# Nanobody variants against a bacterial ATP-binding protein

The binder covered a patch of a bacterial ATP-binding protein where a helix lies beside an exposed β-strand and its flanking loops. This surface offered backbone hydrogen-bond partners, hydrophobic side chains and several acidic groups.

Target sequence: MDIRIGVTQAPRELDLTVDDDLRDELHDRIDEAVSAGDGVLWLTDTSGREVAVPVAKIAYLEMGRDTGGRSIGFSS

Starting nanobody: EVQLVESGGGVVQPGGSLRLSCAASGFTFRTSDMYWYRQAAGIERELIASITYAGKINYVDSVKGRFTISRDNSENTMYLQMNSLRAEDTGLYYCASTLAIQVIRSGDPDVYWGQGTLVTVSS

All structures and outcomes were computed, and none was measured at the bench. Each design was compared with the parent sequence, the best one up to that point. Numbering is sequential along each chain, and residues belong to the binder unless marked as the target's.

## 1. Q102Y

Q102, in CDR3, formed a backbone-to-backbone hydrogen bond with target strand residue W42. The predicted interaction of the Q102Y variant lost strength against the parent sequence. The binder could not be placed reliably, and the original backbone contact did not explain why the side chain mattered.

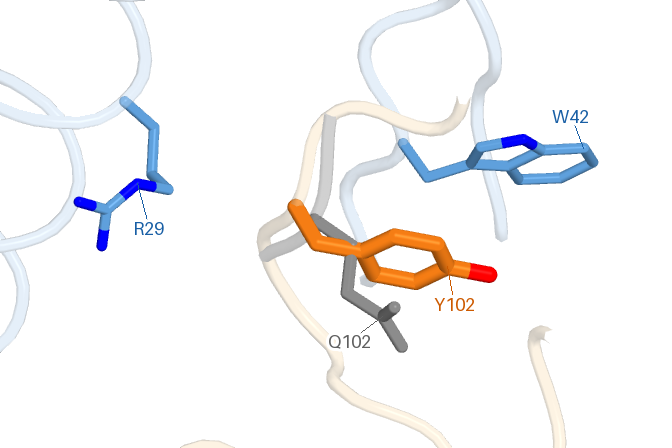
Q102Y near target R29 and W42, with the old side chain gray, the new one orange and target residues blue. In every panel, a dashed line is a polar contact in that particular model; the text goes by what most predictions agree on, which may be fewer bonds.

## 2. Y53N+P109W

Y53, in CDR2, lay against target D19, L22 and T44 and hydrogen-bonded to the D19 and T44 backbones. P109, in CDR3, rested on target W42. Y53N+P109W was annotated as affinity-reducing in the prediction. No dependable binding geometry emerged, and the effects of the two substitutions could not be separated.

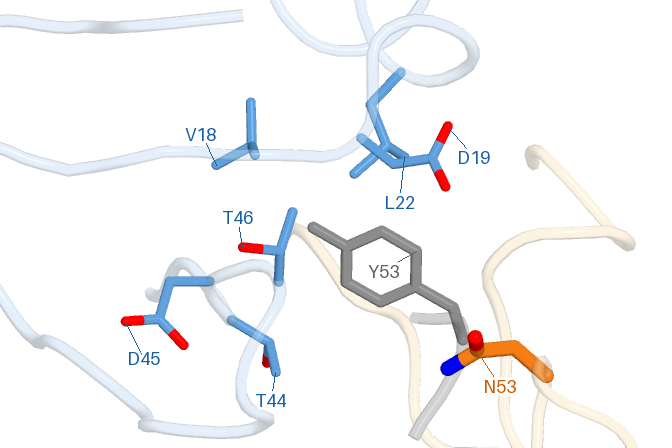
Y53N near target D19, L22 and T44.

## 3. A100S+I101L

In CDR3, A100 touched target L22 and paired with the target T44 backbone, while I101 met target helix residues L22, L26 and R29. For A100S+I101L, computed binding worsened greatly. The binder's placement was uncertain, leaving the cause unresolved.

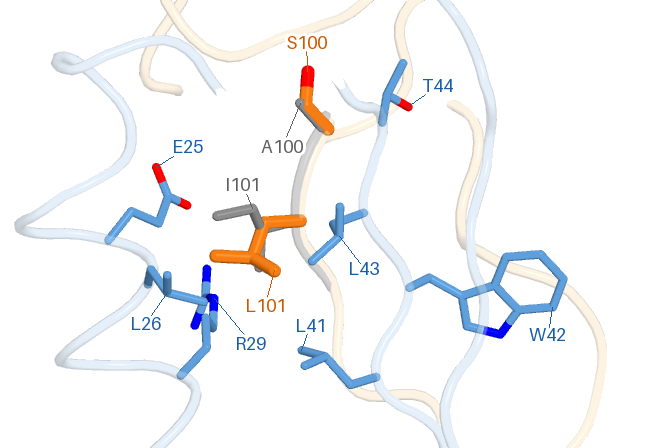
A100S+I101L among target L26, R29, L43 and T44.

## 4. R105S

R105, in CDR3, formed a salt bridge with target loop residue D38. According to the prediction, R105S made the binder no better or worse at holding the target, and the parent sequence was retained. Serine only grazed target G39, suggesting that the salt bridge had contributed little.

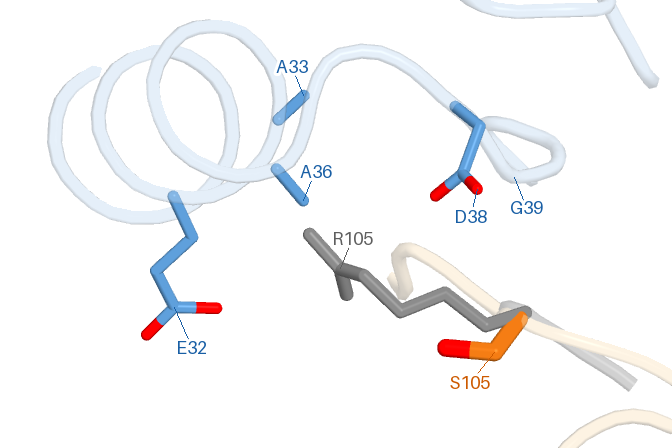
R105S near target D38 and G39.

## 5. T31H

T31, in CDR1, sat against target helix residues D21 and L22. With T31H, the design ranked above the parent sequence in predicted binding and was carried forward.

Histidine kept those contacts and added a hydrogen bond to the target D21 backbone. Its longer reach and polar ring may have outweighed the losses elsewhere: the Y53 bond to the target D19 backbone and the A100 contact with target L22.

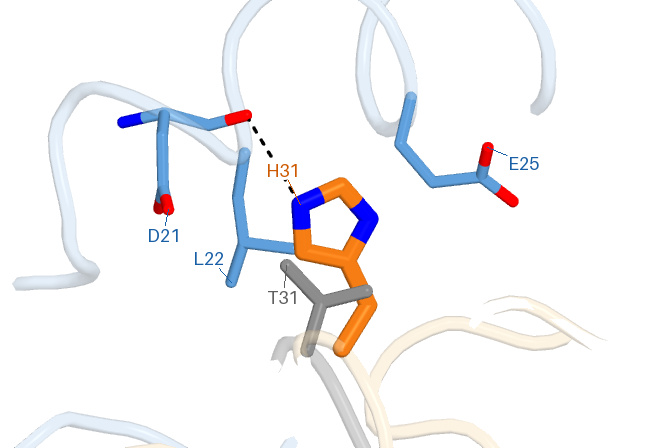
T31H beside target D21, L22 and E25.

## 6. I101L

I101 now contacted target L22, E25, L26 and R29. The modelled interaction of the I101L variant was weaker than that of the parent sequence. Leucine gave up target L22 and reached target L41 and L43, while Y53 regained its bond to the target D19 backbone. Since the two side chains are equal in size, isoleucine's β-branched shape probably fitted the helix better.

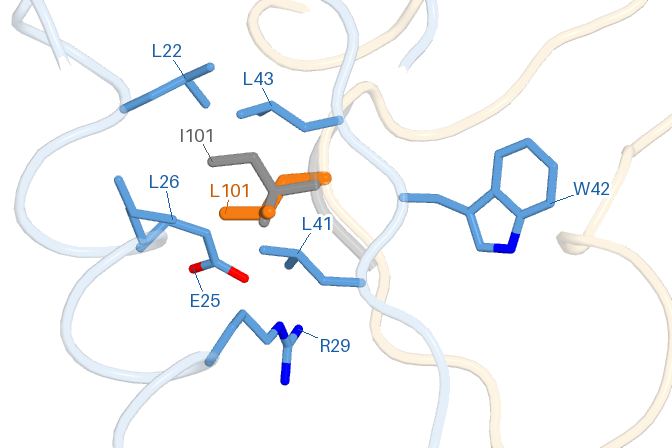
I101L among target L22, L26, L41 and L43.

## 7. Y53L

Y53 touched target D19, L22, T44 and D45 and hydrogen-bonded to the T44 backbone. The prediction marked Y53L as strongly affinity-reducing. Leucine retained only target D19 and L22. Hydrophobic bulk alone apparently could not replace a ring and hydroxyl that extended to the strand.

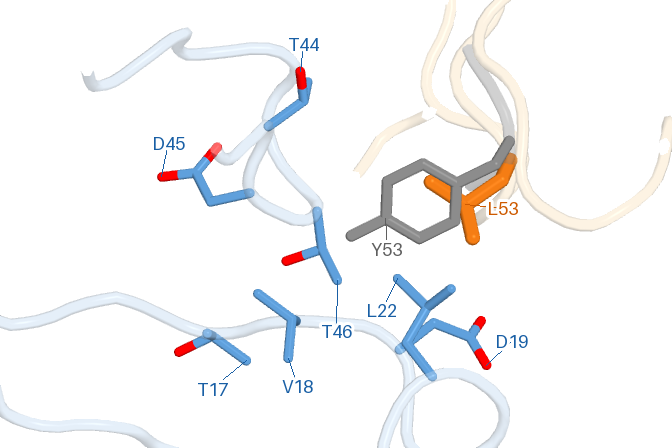
Y53L near target D19, L22, T44 and D45.

## 8. I101P+P109E

I101 lay along the target helix, and P109 against target W42. Predicted binding fell sharply with I101P+P109E, and no reliable arrangement of the complex was found. Proline may have distorted the strand-pairing stretch of CDR3, and glutamate may have suited the tryptophan poorly, but neither substitution was tried alone.

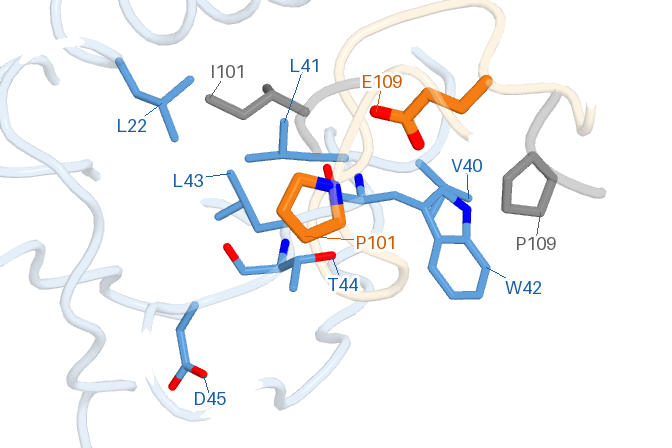
I101P+P109E laid onto the earlier design's pose, near target L22, W42 and T44.

## 9. R105H

R105 leaned on target D38 and formed a salt bridge with it. R105H was predicted to leave the binder's hold about the same and was not kept. Histidine still touched target D38, now with a hydrogen bond. Together with the serine result, this suggested a tolerant position.

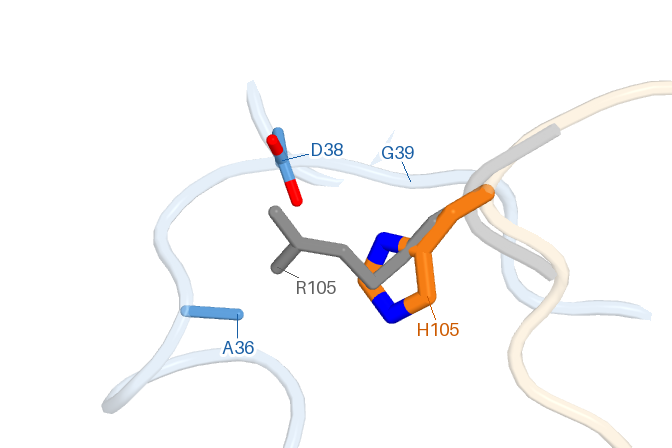
R105H near target A36, D38 and G39.

## 10. D33Y

D33, in CDR1, touched and hydrogen-bonded to target T44, but lay near the like charge of target E50. With D33Y, the design ranked below the parent sequence in expected binding.

Tyrosine bonded to the target T44 backbone and contacted target T44 and D45. Although H31, T52 and K56 gained contacts, R30 lost its salt bridge to target D21, and Y53 left target D19 and L22. The large ring may have unsettled its neighbours enough to outweigh any relief of repulsion.

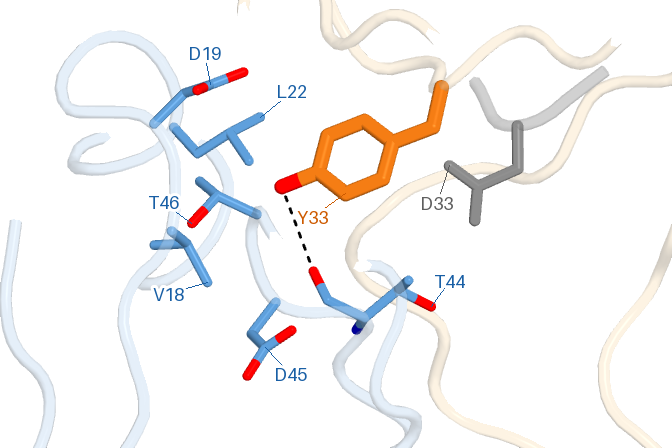
D33Y near target L22, T44 and D45.

## 11. P109W

P109 rested against target W42. The computed interaction of the P109W variant lost strength relative to the parent sequence. Tryptophan touched the same residue, so the contacts did not explain the loss. Proline's rigidity may have helped to shape the loop.

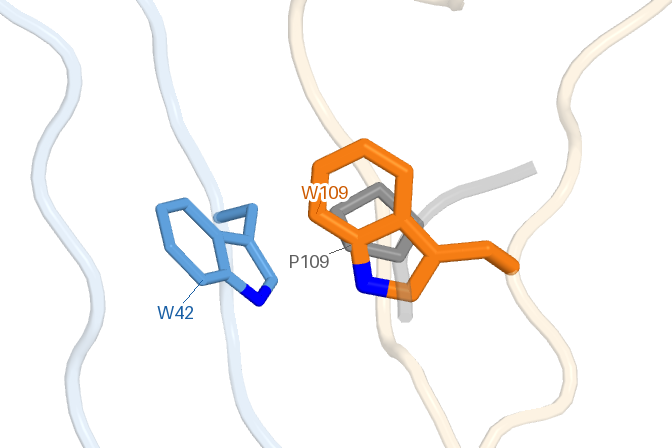
P109W beside target W42.

## 12. I104T

I104, in CDR3, paired with the target V40 backbone and leaned on target W42. I104T was predicted to be affinity-enhancing and joined T31H in the parent sequence. Threonine preserved the backbone pairing and replaced the nonpolar contact with a hydrogen bond to target W42. A smaller, polar side chain seemed to suit this end of the strand.

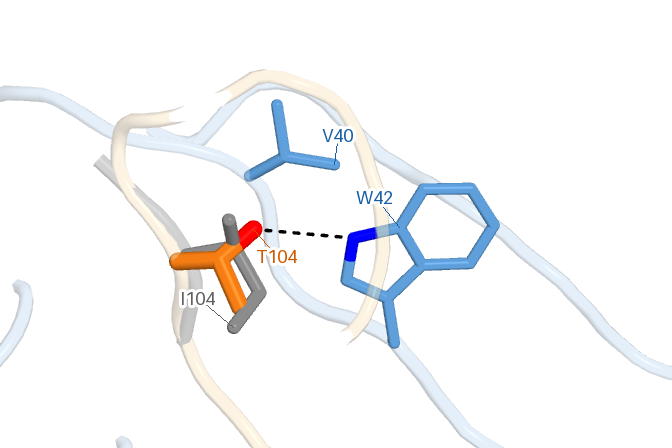
I104T beside target V40 and W42.

## 13. Y53S

Y53 contacted target D19, L22 and T44 and bonded to the T44 backbone. For Y53S, modelled binding worsened. Serine made no lasting contact, and the binder shifted: T28 met the target helix, while H31 lost its packing against target D21 and D33 left target T44. Tyrosine therefore appeared to help position the whole binder.

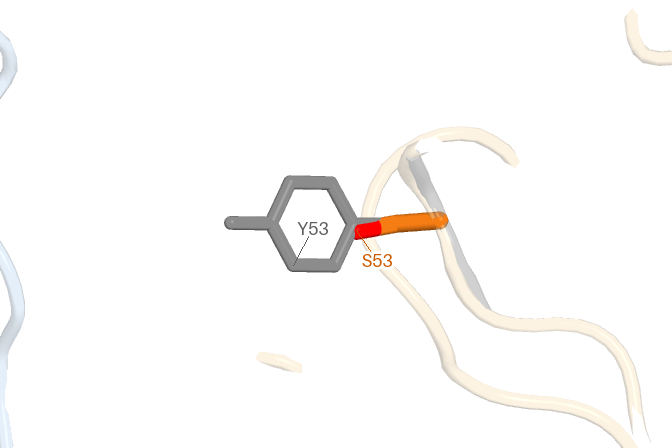
Y53S with the old binder laid onto the new pose and no target residue close enough to draw.

## 14. D33Q+I101F

D33 hydrogen-bonded to target T44, and I101 touched target L22, E25, L26, R29 and L43. According to the prediction, D33Q+I101F made the binder worse at holding the target.

Glutamine kept the bond, while phenylalanine exchanged target L22 and E25 for I30 and L41. H31 gained hydrogen bonds, but T52 lost target T44 and V103 lost target R29. The move away from target L22 echoed I101L, although either substitution could have been responsible.

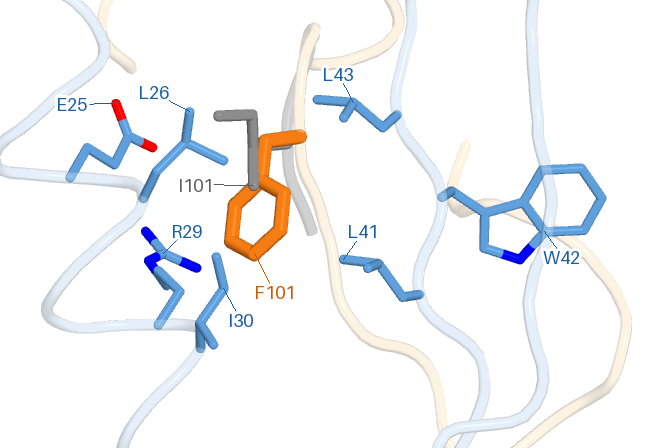
I101F among target L26, R29, I30 and L41.

## 15. Y53S+V103L

Y53 spanned target D19, L22 and T44, while V103, in CDR3, met target R29, A33 and L41. With Y53S+V103L, the design ranked far below the parent sequence in predicted binding.

Serine again found no stable partner, and leucine contacted target E32, A33 and G39. H31 and D33 lost the same contacts as with Y53S alone. The steeper decline suggested an added cost from leucine.

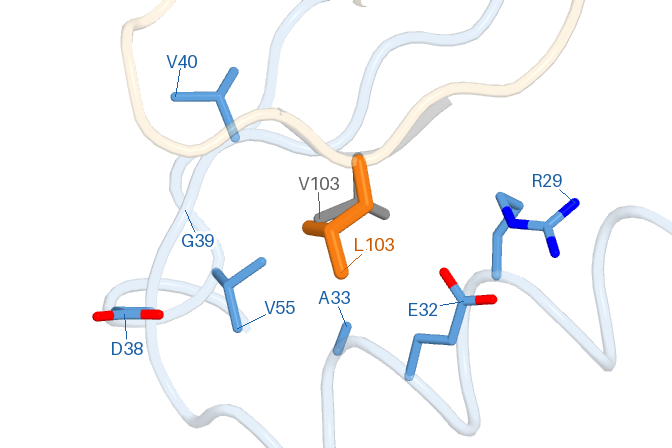
V103L near target R29, E32, A33 and G39.

## 16. K56V+T104S

K56, in CDR2, lay against target loop residues S47 and G48. T104 bonded to the target V40 backbone and to target W42. The predicted interaction of the K56V+T104S variant gained strength over the parent sequence, and both substitutions were kept.

Valine maintained the loop contacts and serine the backbone pairing. Position 104 lost its bond to target W42, but the G107 backbone gained one. I101 lost target E25, and V103 lost target A33 and L41. Valine may have covered the loop with less flexibility, or serine may have let CDR3 resettle, but neither effect was isolated.

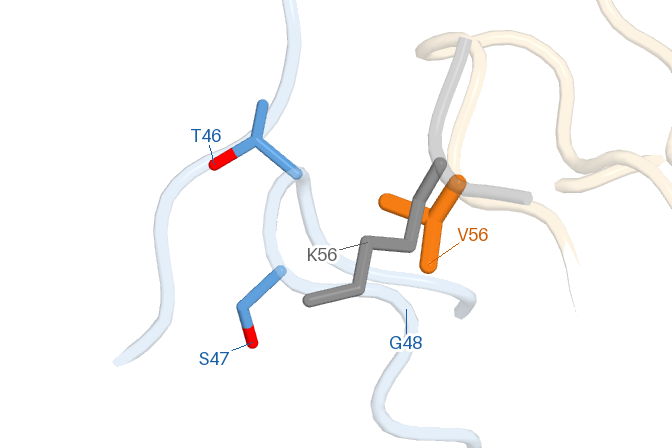
K56V beside target T46, S47 and G48.

## The resulting design

The best design overall carried T31H+K56V+I104S relative to the start. It ranked far above the start in predicted binding, with moderate confidence in its interface.

Final sequence: EVQLVESGGGVVQPGGSLRLSCAASGFTFRHSDMYWYRQAAGIERELIASITYAGVINYVDSVKGRFTISRDNSENTMYLQMNSLRAEDTGLYYCASTLAIQVSRSGDPDVYWGQGTLVTVSS

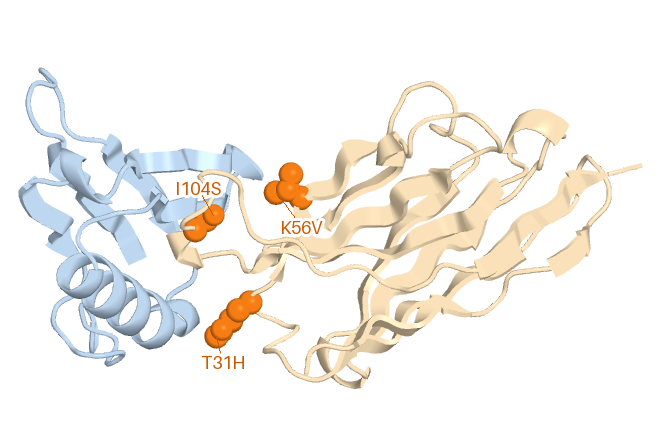
The final complex, with the target pale blue, the binder pale orange and side chains that differ from the start as orange spheres.

## What this target wants from a binder

The predictions favored a CDR3 paired along the target strand, with the backbones of A100, Q102 and S104 bonded to target T44, W42 and V40, respectively. Beside this pairing, they preferred β-branched I101 and V103 against the helix, a small hydroxyl-bearing residue at 104, and proline at 109 against target W42.

In the other loops, they favored histidine at 31 to reach target D21, and tyrosine at 53 to link target L22 with the strand. Aspartate remained the best option tried at 33 despite nearby target E50. Valine at 56 was supported only together with S104, and position 105 did not need its salt bridge.

The predictions argued against smaller residues at 53, leucine at 101, and bulky aromatics at 33, 102 or 109. Extra contacts were no guarantee of better predicted binding, particularly when Y53 or position 101 lost touch with target L22.